Target, a DUF4258 domain-containing protein from candidate-phyla bacteria: MKFRFTHHAEYRVFIERNISAEAIKETIRTPDTVTALPDGVIKCSKKLEAGMLTVVYCKDKNTYIIITAYFK

Starting design, a 90-residue minibinder: GEELSDEELEEIAEEVLEYAENVEAKNRLDFINKIRDFIDENVKLEEDKDRFADIFVEKLREKGITRYFFIAASYGDGDEELLDEYAKNQ

Predicted complex (target, then binder):
Amino acid sequence: MKFRFTHHAEYRVFIERNISAEAIKETIRTPDTVTALPDGVIKCSKKLEAGMLTVVYCKDKNTYIIITAYFK
Amino acid sequence: GEELSDEELEEIAEEVLEYAENVEAKNRLDFINKIRDFIDENVKLEEDKDRFADIFVEKLREKGITRYFFIAASYGDGDEELLDEYAKNQ
């Protein structure tokens, strides 16, 4: 499972929101909820100790492209 | 930095759509990065980016376009309800 981040996702997710790559991978791998959005975009959420993490991504072959992630 | 009006953001949204229709990209990640870079050169203030995302989603809805939804998702982190509502109606 390969993960790639857009330029802006790295700054917003890791720096501004202090979300770990492991939390993102866990949420994608075993989500509590999944919503299909247009153009192959997926929104998934998982209840973690830190809160409800939401991850928005799309796929290109075997690569997961992380568009954004945030807690609610 | 210069603050943008709603009208200016709508004009930029049209330019983004035109750019997206014509840009050459190696793969989807490259495509996404190029479009976001184009937006960042035109919308520099962070508070304008959130307003841009809302305006862009409305423009996509008006035009019946689903192809560039990832753009709104990239900038509209706080407008989860609008994104979900748009997805349900498509």

The site spans a face of the target's strands and the helices beside it. The strands present nonpolar side chains, including Leu37, Pro38, Val41, Ile65 and Ile67, with Asp39, Asp60 and Lys43 nearby. The helices contribute His7, His8, Arg12 and Arg17. In the starting design, the binder's second helix runs from target Asp39 and Ile65 to the histidines, its fourth helix reaches Leu37 and Pro38, and acidic binder residues face the target's arginines and lysines.

Every structure and outcome here is computed, and none rests on a binding measurement. Mutations always refer to the binder, and each variant is compared with the baseline, the best design up to that point.

## Variant 1: positions 27, 28 and 74

Asn27→Asp, Arg28→Val and Ser74→Met are together disfavored by the calculation, which cannot place the variant reliably. In the baseline, Arg28 in the second helix forms a salt bridge and a backbone hydrogen bond with target Asp39 and lies against Cys58, Asp60 and Ile65. Valine has neither that reach nor that charge, so it is a plausible cause. However, the mutations at Asn27, which grazes target Asp60, and Ser74, whose backbone bonds to target Arg12, may also contribute.

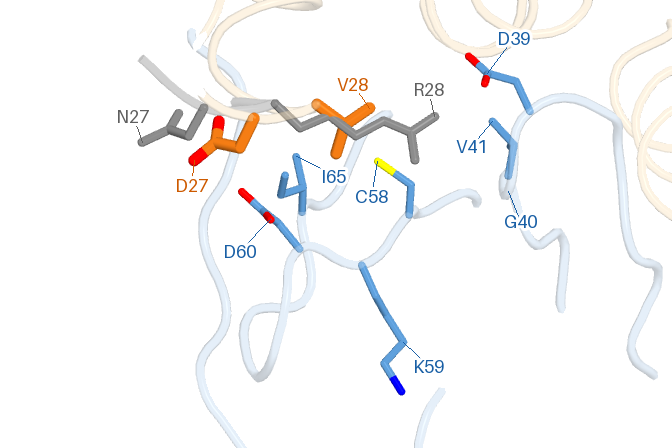
Arg28→Val and Asn27→Asp laid onto the earlier pose near target Asp39, Cys58, Asp60 and Ile65, with old side chains gray, new ones orange and target residues blue. Throughout, dashed lines are the polar contacts of just the one model drawn; a bond that most other predictions lack is treated as absent in the text.

## Variant 2: position 80

Glu80→Asp, in the fifth helix, is favored by the calculation and becomes the baseline. The glutamate pairs with target Lys72, whereas the aspartate forms a salt bridge with target Lys43 and a hydrogen bond to Tyr70. The charge is the same, so the gain probably comes from where the shorter side chain holds its carboxylate.

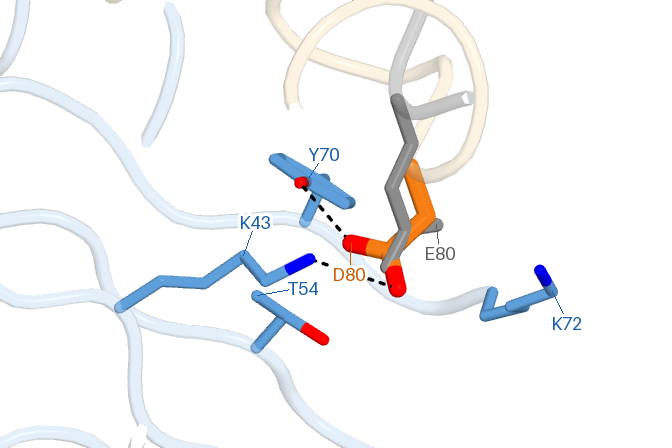
Glu80→Asp with target Lys43, Tyr70 and Lys72.

## Variant 3: position 77

With Asp77→Ala, the design is strongly disfavored and has no dependable predicted pose. From the loop after the fourth helix, Asp77 bridges target Arg12 and Arg17 and hydrogen-bonds to Thr68. A methyl group can do none of this, which suggests that this basic patch needs an acidic partner.

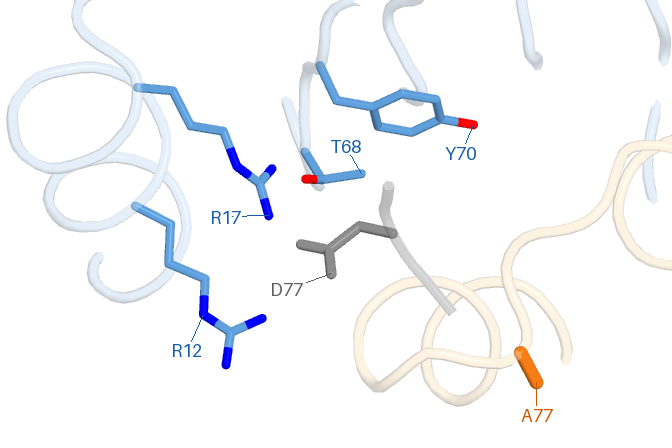
Asp77→Ala laid onto the earlier pose, with target Arg12, Arg17, Thr68 and Tyr70.

## Variant 4: position 29

Leu29→Ala is heavily disfavored by the calculation, which finds no convincing binding arrangement. Leu29 extends from the second helix to rest against target Arg4, Thr6 and Ile65. Alanine is likely too small to fill that space and bury the same nonpolar surface.

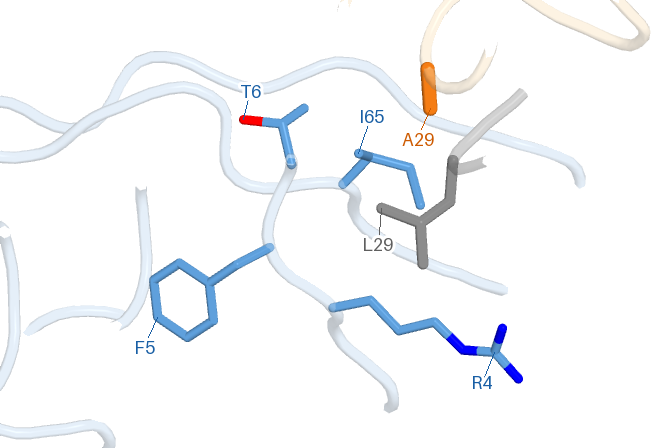
Leu29→Ala with target Arg4, Thr6 and Ile65.

## Variant 5: position 67

The charge reversal Arg67→Asp is strongly disfavored, and the binder's placement becomes uncertain. This loop arginine only brushes target Asp39, but an aspartate would put like charges near each other. Repulsion is a reasonable inference, as is a disturbed loop, since the slight contact alone hardly explains so large an effect.

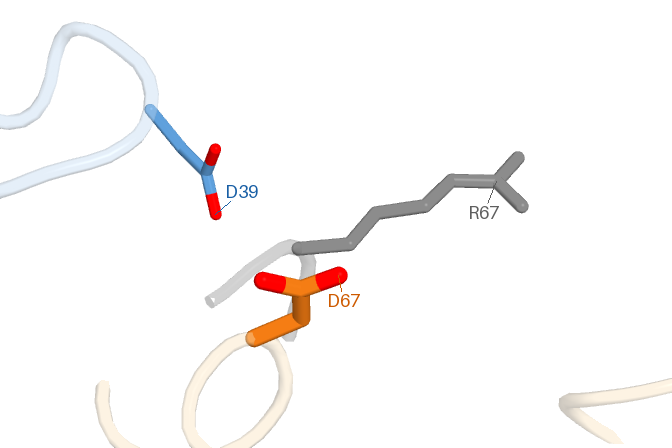
Arg67→Asp beside target Asp39.

## Variant 6: position 50

Asp50→Lys, in the third helix, is neither favored nor disfavored, and the baseline stands. Neither side chain keeps a lasting contact with the target, which probably explains why reversing the charge matters so little.

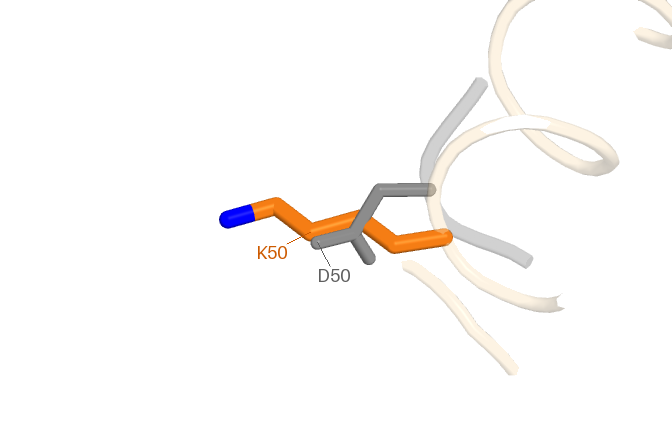
Asp50→Lys, with no target residue close enough to draw.

## Variant 7: position 81

Glu81→Phe is disfavored by the calculation. This fifth-helix position does not engage the target with either residue, although binder Phe69 loses its contact with target Val41. The ring may disturb the binder indirectly, but the contacts give no clear cause.

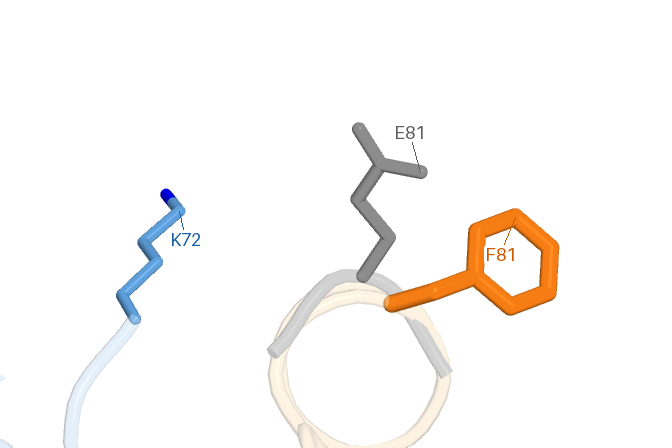
Glu81→Phe near target Lys72.

## Variant 8: position 36

For Arg36→Glu, in the second helix, the calculation comes out in favor, and the mutation is carried forward. In the baseline, the arginine simply leans on target His8. Glutamate keeps that contact and adds hydrogen bonds to target Thr6 and the His8 backbone, so an acceptor may suit this spot.

The wider interface also shifts. Binder Asp50 pairs with target Arg12 and binder Phe70 meets target Val41, while binder Glu46 comes close to the like-charged target Glu16. The Arg28 salt bridge and the contacts of Phe69 with target Leu37 and Pro38 drop out, so the gain may not be purely local.

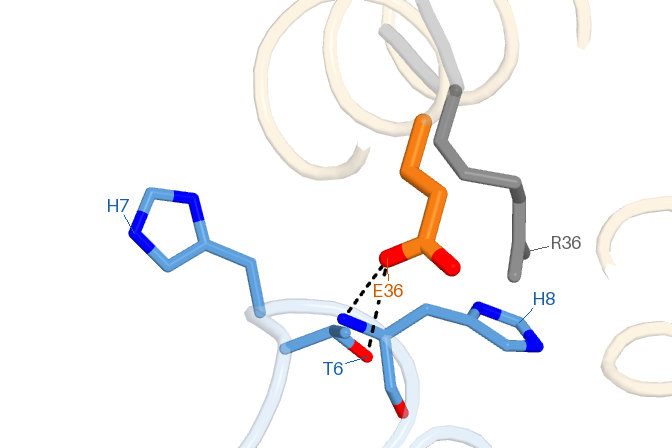
Arg36→Glu with target Thr6, His7 and His8.

## Variant 9: position 74

Ser74→Ala, in the fourth helix, leaves the calculation indifferent and is not kept. Contact with target Ile67 and Thr68 is lost, but the hydrogen bond to target His8 survives because it uses the binder's backbone. Other contacts are exchanged without net effect, and the hydroxyl appears dispensable.

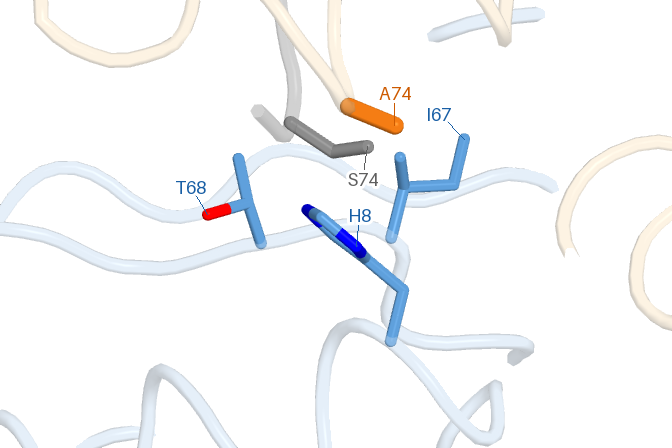
Ser74→Ala with target His8, Ile67 and Thr68.

## Variant 10: position 76

The loop mutation Gly76→Arg is favored by the calculation and joins the baseline. The glycine's backbone bonds to target Arg17, while the arginine has no persistent partner on the target. Elsewhere, binder Arg28 regains its salt bridge to target Asp39, and Phe69 returns to target Leu37 and Pro38, although Glu36 loses its contacts. The benefit seems indirect, perhaps from a less flexible loop that seats the binder differently.

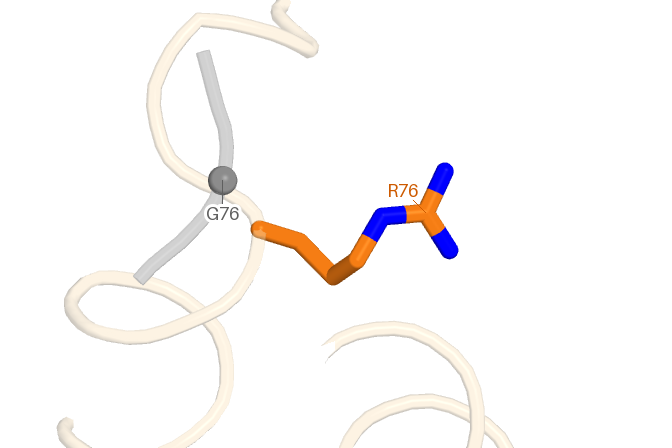
Gly76→Arg, with no target residue within drawing range.

## Variant 11: position 45

Leu45→Asn makes no appreciable difference, so the baseline is unchanged. Both residues sit in a loop without settled contact with the target, consistent with tolerance for a polar side chain here.

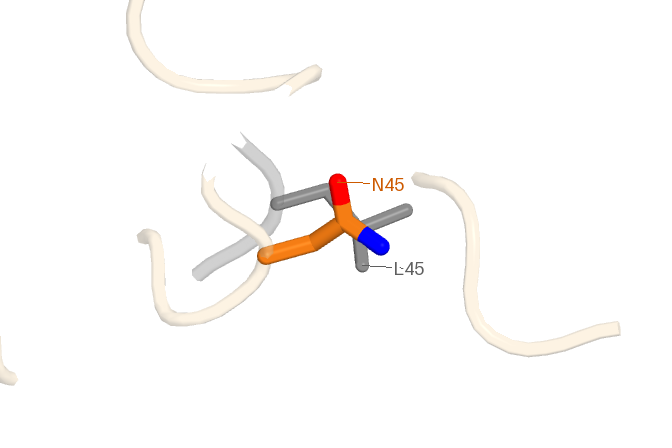
Leu45→Asn, with no target residue near enough to show.

## Variant 12: positions 28, 70 and 74

Combining Arg28→His, Phe70→Val and Ser74→Glu gives a variant that the calculation strongly disfavors. His28 still touches target Cys58 and Ile65 but loses the bonds to Asp39 and Asp60. Val70 settles against target Val41 and Ile67, and Glu74 gains a salt bridge to target Arg12 and a hydrogen bond to Thr68. Meanwhile binder Phe69 leaves target Leu37, Pro38 and Val41. The losses at Arg28 and Phe69 plausibly outweigh the new contacts, though no single mutation can be blamed.

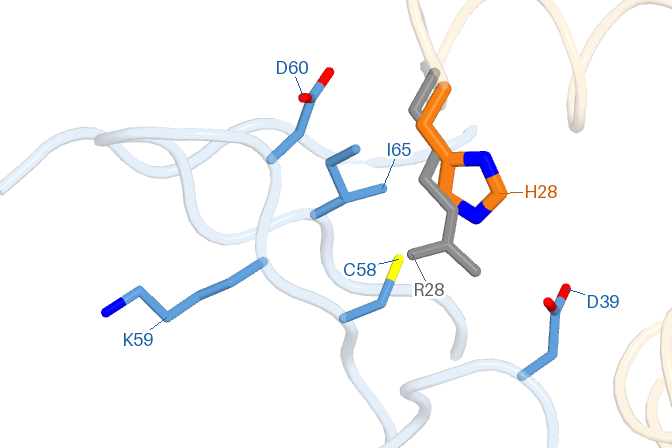
Arg28→His with target Asp39, Cys58, Asp60 and Ile65.

## Variant 13: positions 50, 70 and 74

Asp50→Lys, Phe70→Tyr and Ser74→Asn are disfavored as a group. Lys50 stays clear of the target, and Tyr70 lies more fully against target Val41 and Ile67 than the phenylalanine does. Asn74 touches target His8 but lacks the backbone hydrogen bond to it. Since Asp50→Lys is neutral alone on an earlier baseline, suspicion falls on that lost bond or on a hydroxyl brought to a nonpolar surface.

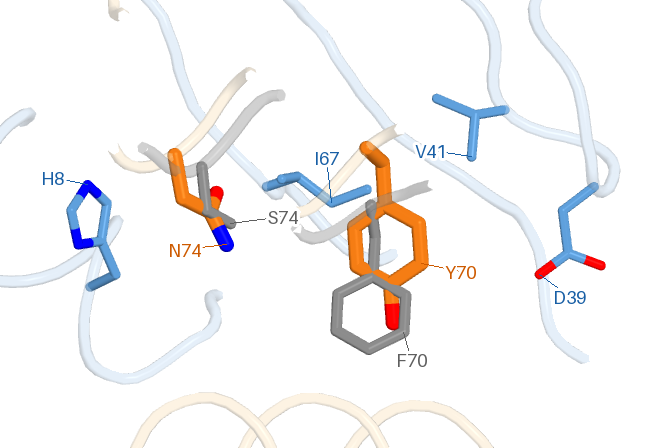
Ser74→Asn and Phe70→Tyr with target His8, Val41 and Ile67.

## Variant 14: positions 69, 80 and 83

Taken together, Phe69→Leu, Asp80→Gln and Leu83→Ile are disfavored by a wide margin. Leu69 loses the ring's contacts with target Leu37, Pro38 and Val41. Neutral Gln80 still touches target Tyr70 but gives up the hydrogen bond to it and the salt bridges to Lys43 and Lys72. Position 83 shifts from target Leu37 to Val56. Salt bridges from binder Arg28, Glu46 and Asp77 also break, suggesting a broad disruption that cannot be assigned to one mutation.

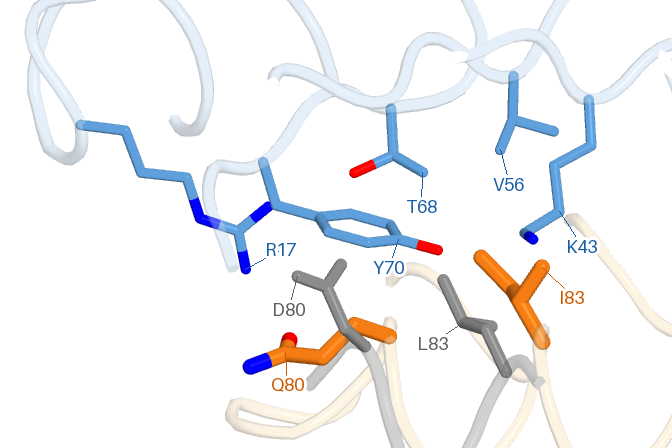
Asp80→Gln and Leu83→Ile, with the old binder laid onto the new pose, near target Lys43, Val56 and Tyr70.

## Variant 15: positions 27, 50 and 74

Asn27→Asp, Asp50→Lys and Ser74→Ala are jointly favored by the calculation, and all three enter the baseline. The contacts do not explain why: Asp27 still only grazes target Asp60, Lys50 stays away from the target, and Ala74 keeps the backbone bond to target His8. The latter two mutations are each neutral on earlier baselines, but Asn27→Asp has not been tested alone, so the credit belongs to the combination.

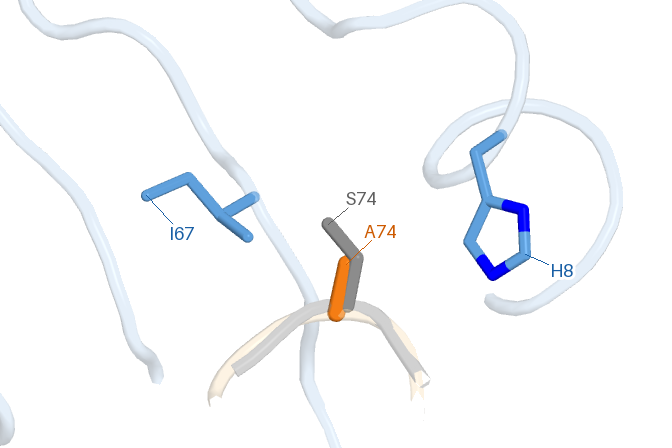
Ser74→Ala beside target His8 and Ile67.

## Variant 16: position 33

Asn33→Tyr, in the second helix, is disfavored. Asparagine lies against target His7 and hydrogen-bonds to its backbone. Tyrosine bonds instead to the backbone of target Phe5 and covers Thr6 and His7, while binder Glu36 gains contacts with that same pair. The added contact brings no benefit, perhaps because the compact amide fits this stretch of backbone better.

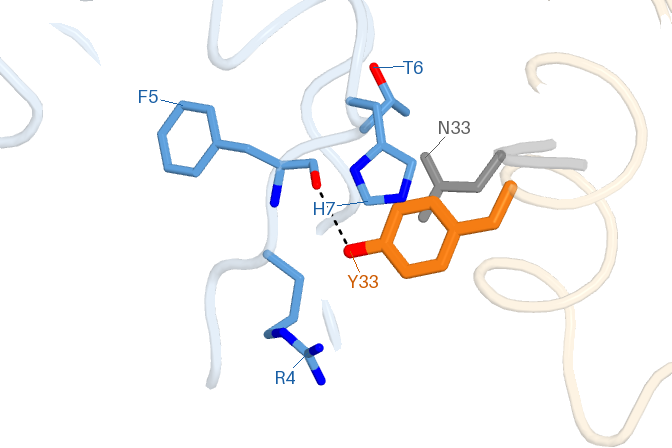
Asn33→Tyr with target Phe5, Thr6 and His7.

## Variant 17: position 72

Ala72→Ile is favored by the calculation and becomes the baseline. Neither residue at this fourth-helix position holds a contact with the target. Nearby, binder Phe70 comes to rest on target Ile67, while Phe69 lets go of target Val41. The larger side chain may improve packing within the binder and so adjust how the helix presents these rings.

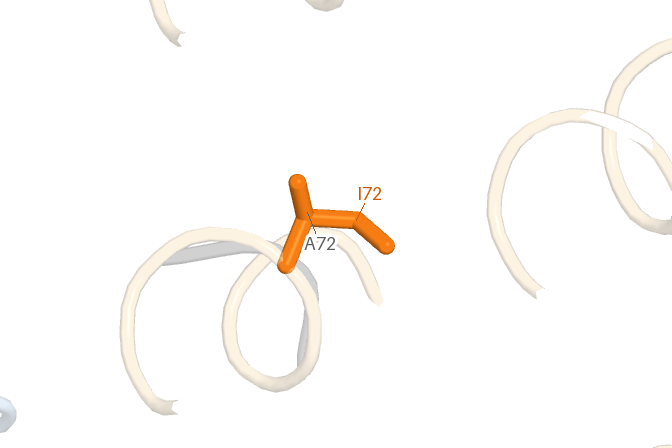
Ala72→Ile, with no target residue close enough to appear.

## Variant 18: position 69

On its own, Phe69→Leu is disfavored by the calculation and is not adopted. Leucine still touches target Leu37 and Pro38, and binder Ala73 and Leu83 gain contacts with target Val56 and Leu37, respectively. No partner is lost, so the cause is uncertain, but a flat aromatic ring may cover the proline and its neighbor better than a branched chain does.

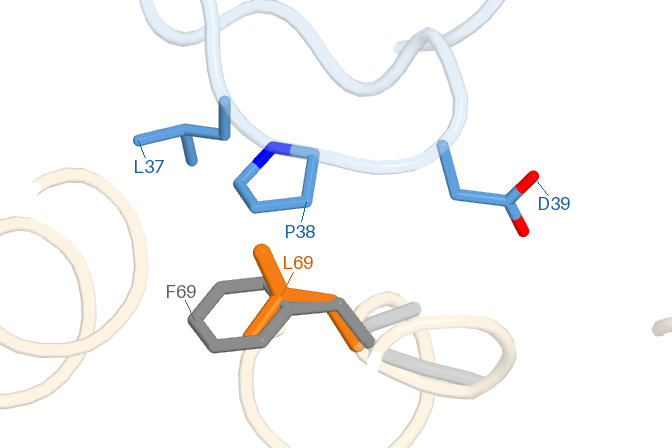
Phe69→Leu with target Leu37, Pro38 and Asp39.

## The final design and what the target wants

The best design overall is variant 17: GEELSDEELEEIAEEVLEYAENVEAKDRLDFINKIEDFIDENVKLEEDKKRFADIFVEKLREKGITRYFFIIAAYRDGDDELLDEYAKNQ

It carries Asn27→Asp, Arg36→Glu, Asp50→Lys, Ala72→Ile, Ser74→Ala, Gly76→Arg and Glu80→Asp. The calculation favors it strongly over the starting design and predicts its interface with confidence.

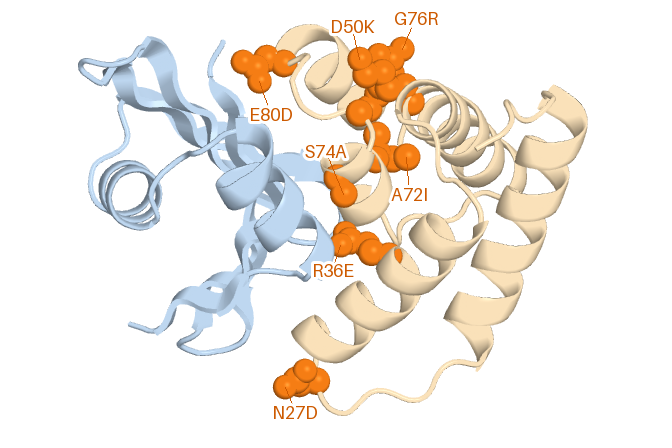
The whole final complex, with the target pale blue, the binder pale orange and the side chains that differ from the start shown as orange spheres.

The predictions favor acidic side chains facing the target's basic patch. Binder Asp77 pairs with target Arg12 and Arg17, supported by Glu46 at Arg12. Binder Asp80, preferred to the longer glutamate, meets target Lys43 and Tyr70, and Asp84 shares that lysine. Around target Asp39 the preference is for positive charge, with arginine at binder position 67 and, on evidence from combined mutations only, at 28.

For nonpolar packing, the predictions favor a leucine-sized side chain at binder position 29, against target Thr6 and Ile65, and a phenylalanine at 69, over target Leu37 and Pro38. Along target Thr6, His7 and His8, they favor a compact amide at binder position 33 and glutamate over arginine at 36. At 74, a small residue such as alanine or serine keeps the backbone bond to His8. Positions that make no direct contact, such as 72 and 76, can also improve the prediction.

The changes to avoid, by these predictions, are removing the charge of Asp77, shrinking Leu29 or Phe69, placing an acid at 67, and putting a bulky ring at 33 or 81. Replacing Arg28, neutralizing Asp80 or enlarging position 74 also calls for caution, since every variant that does so is disfavored, though always alongside other mutations.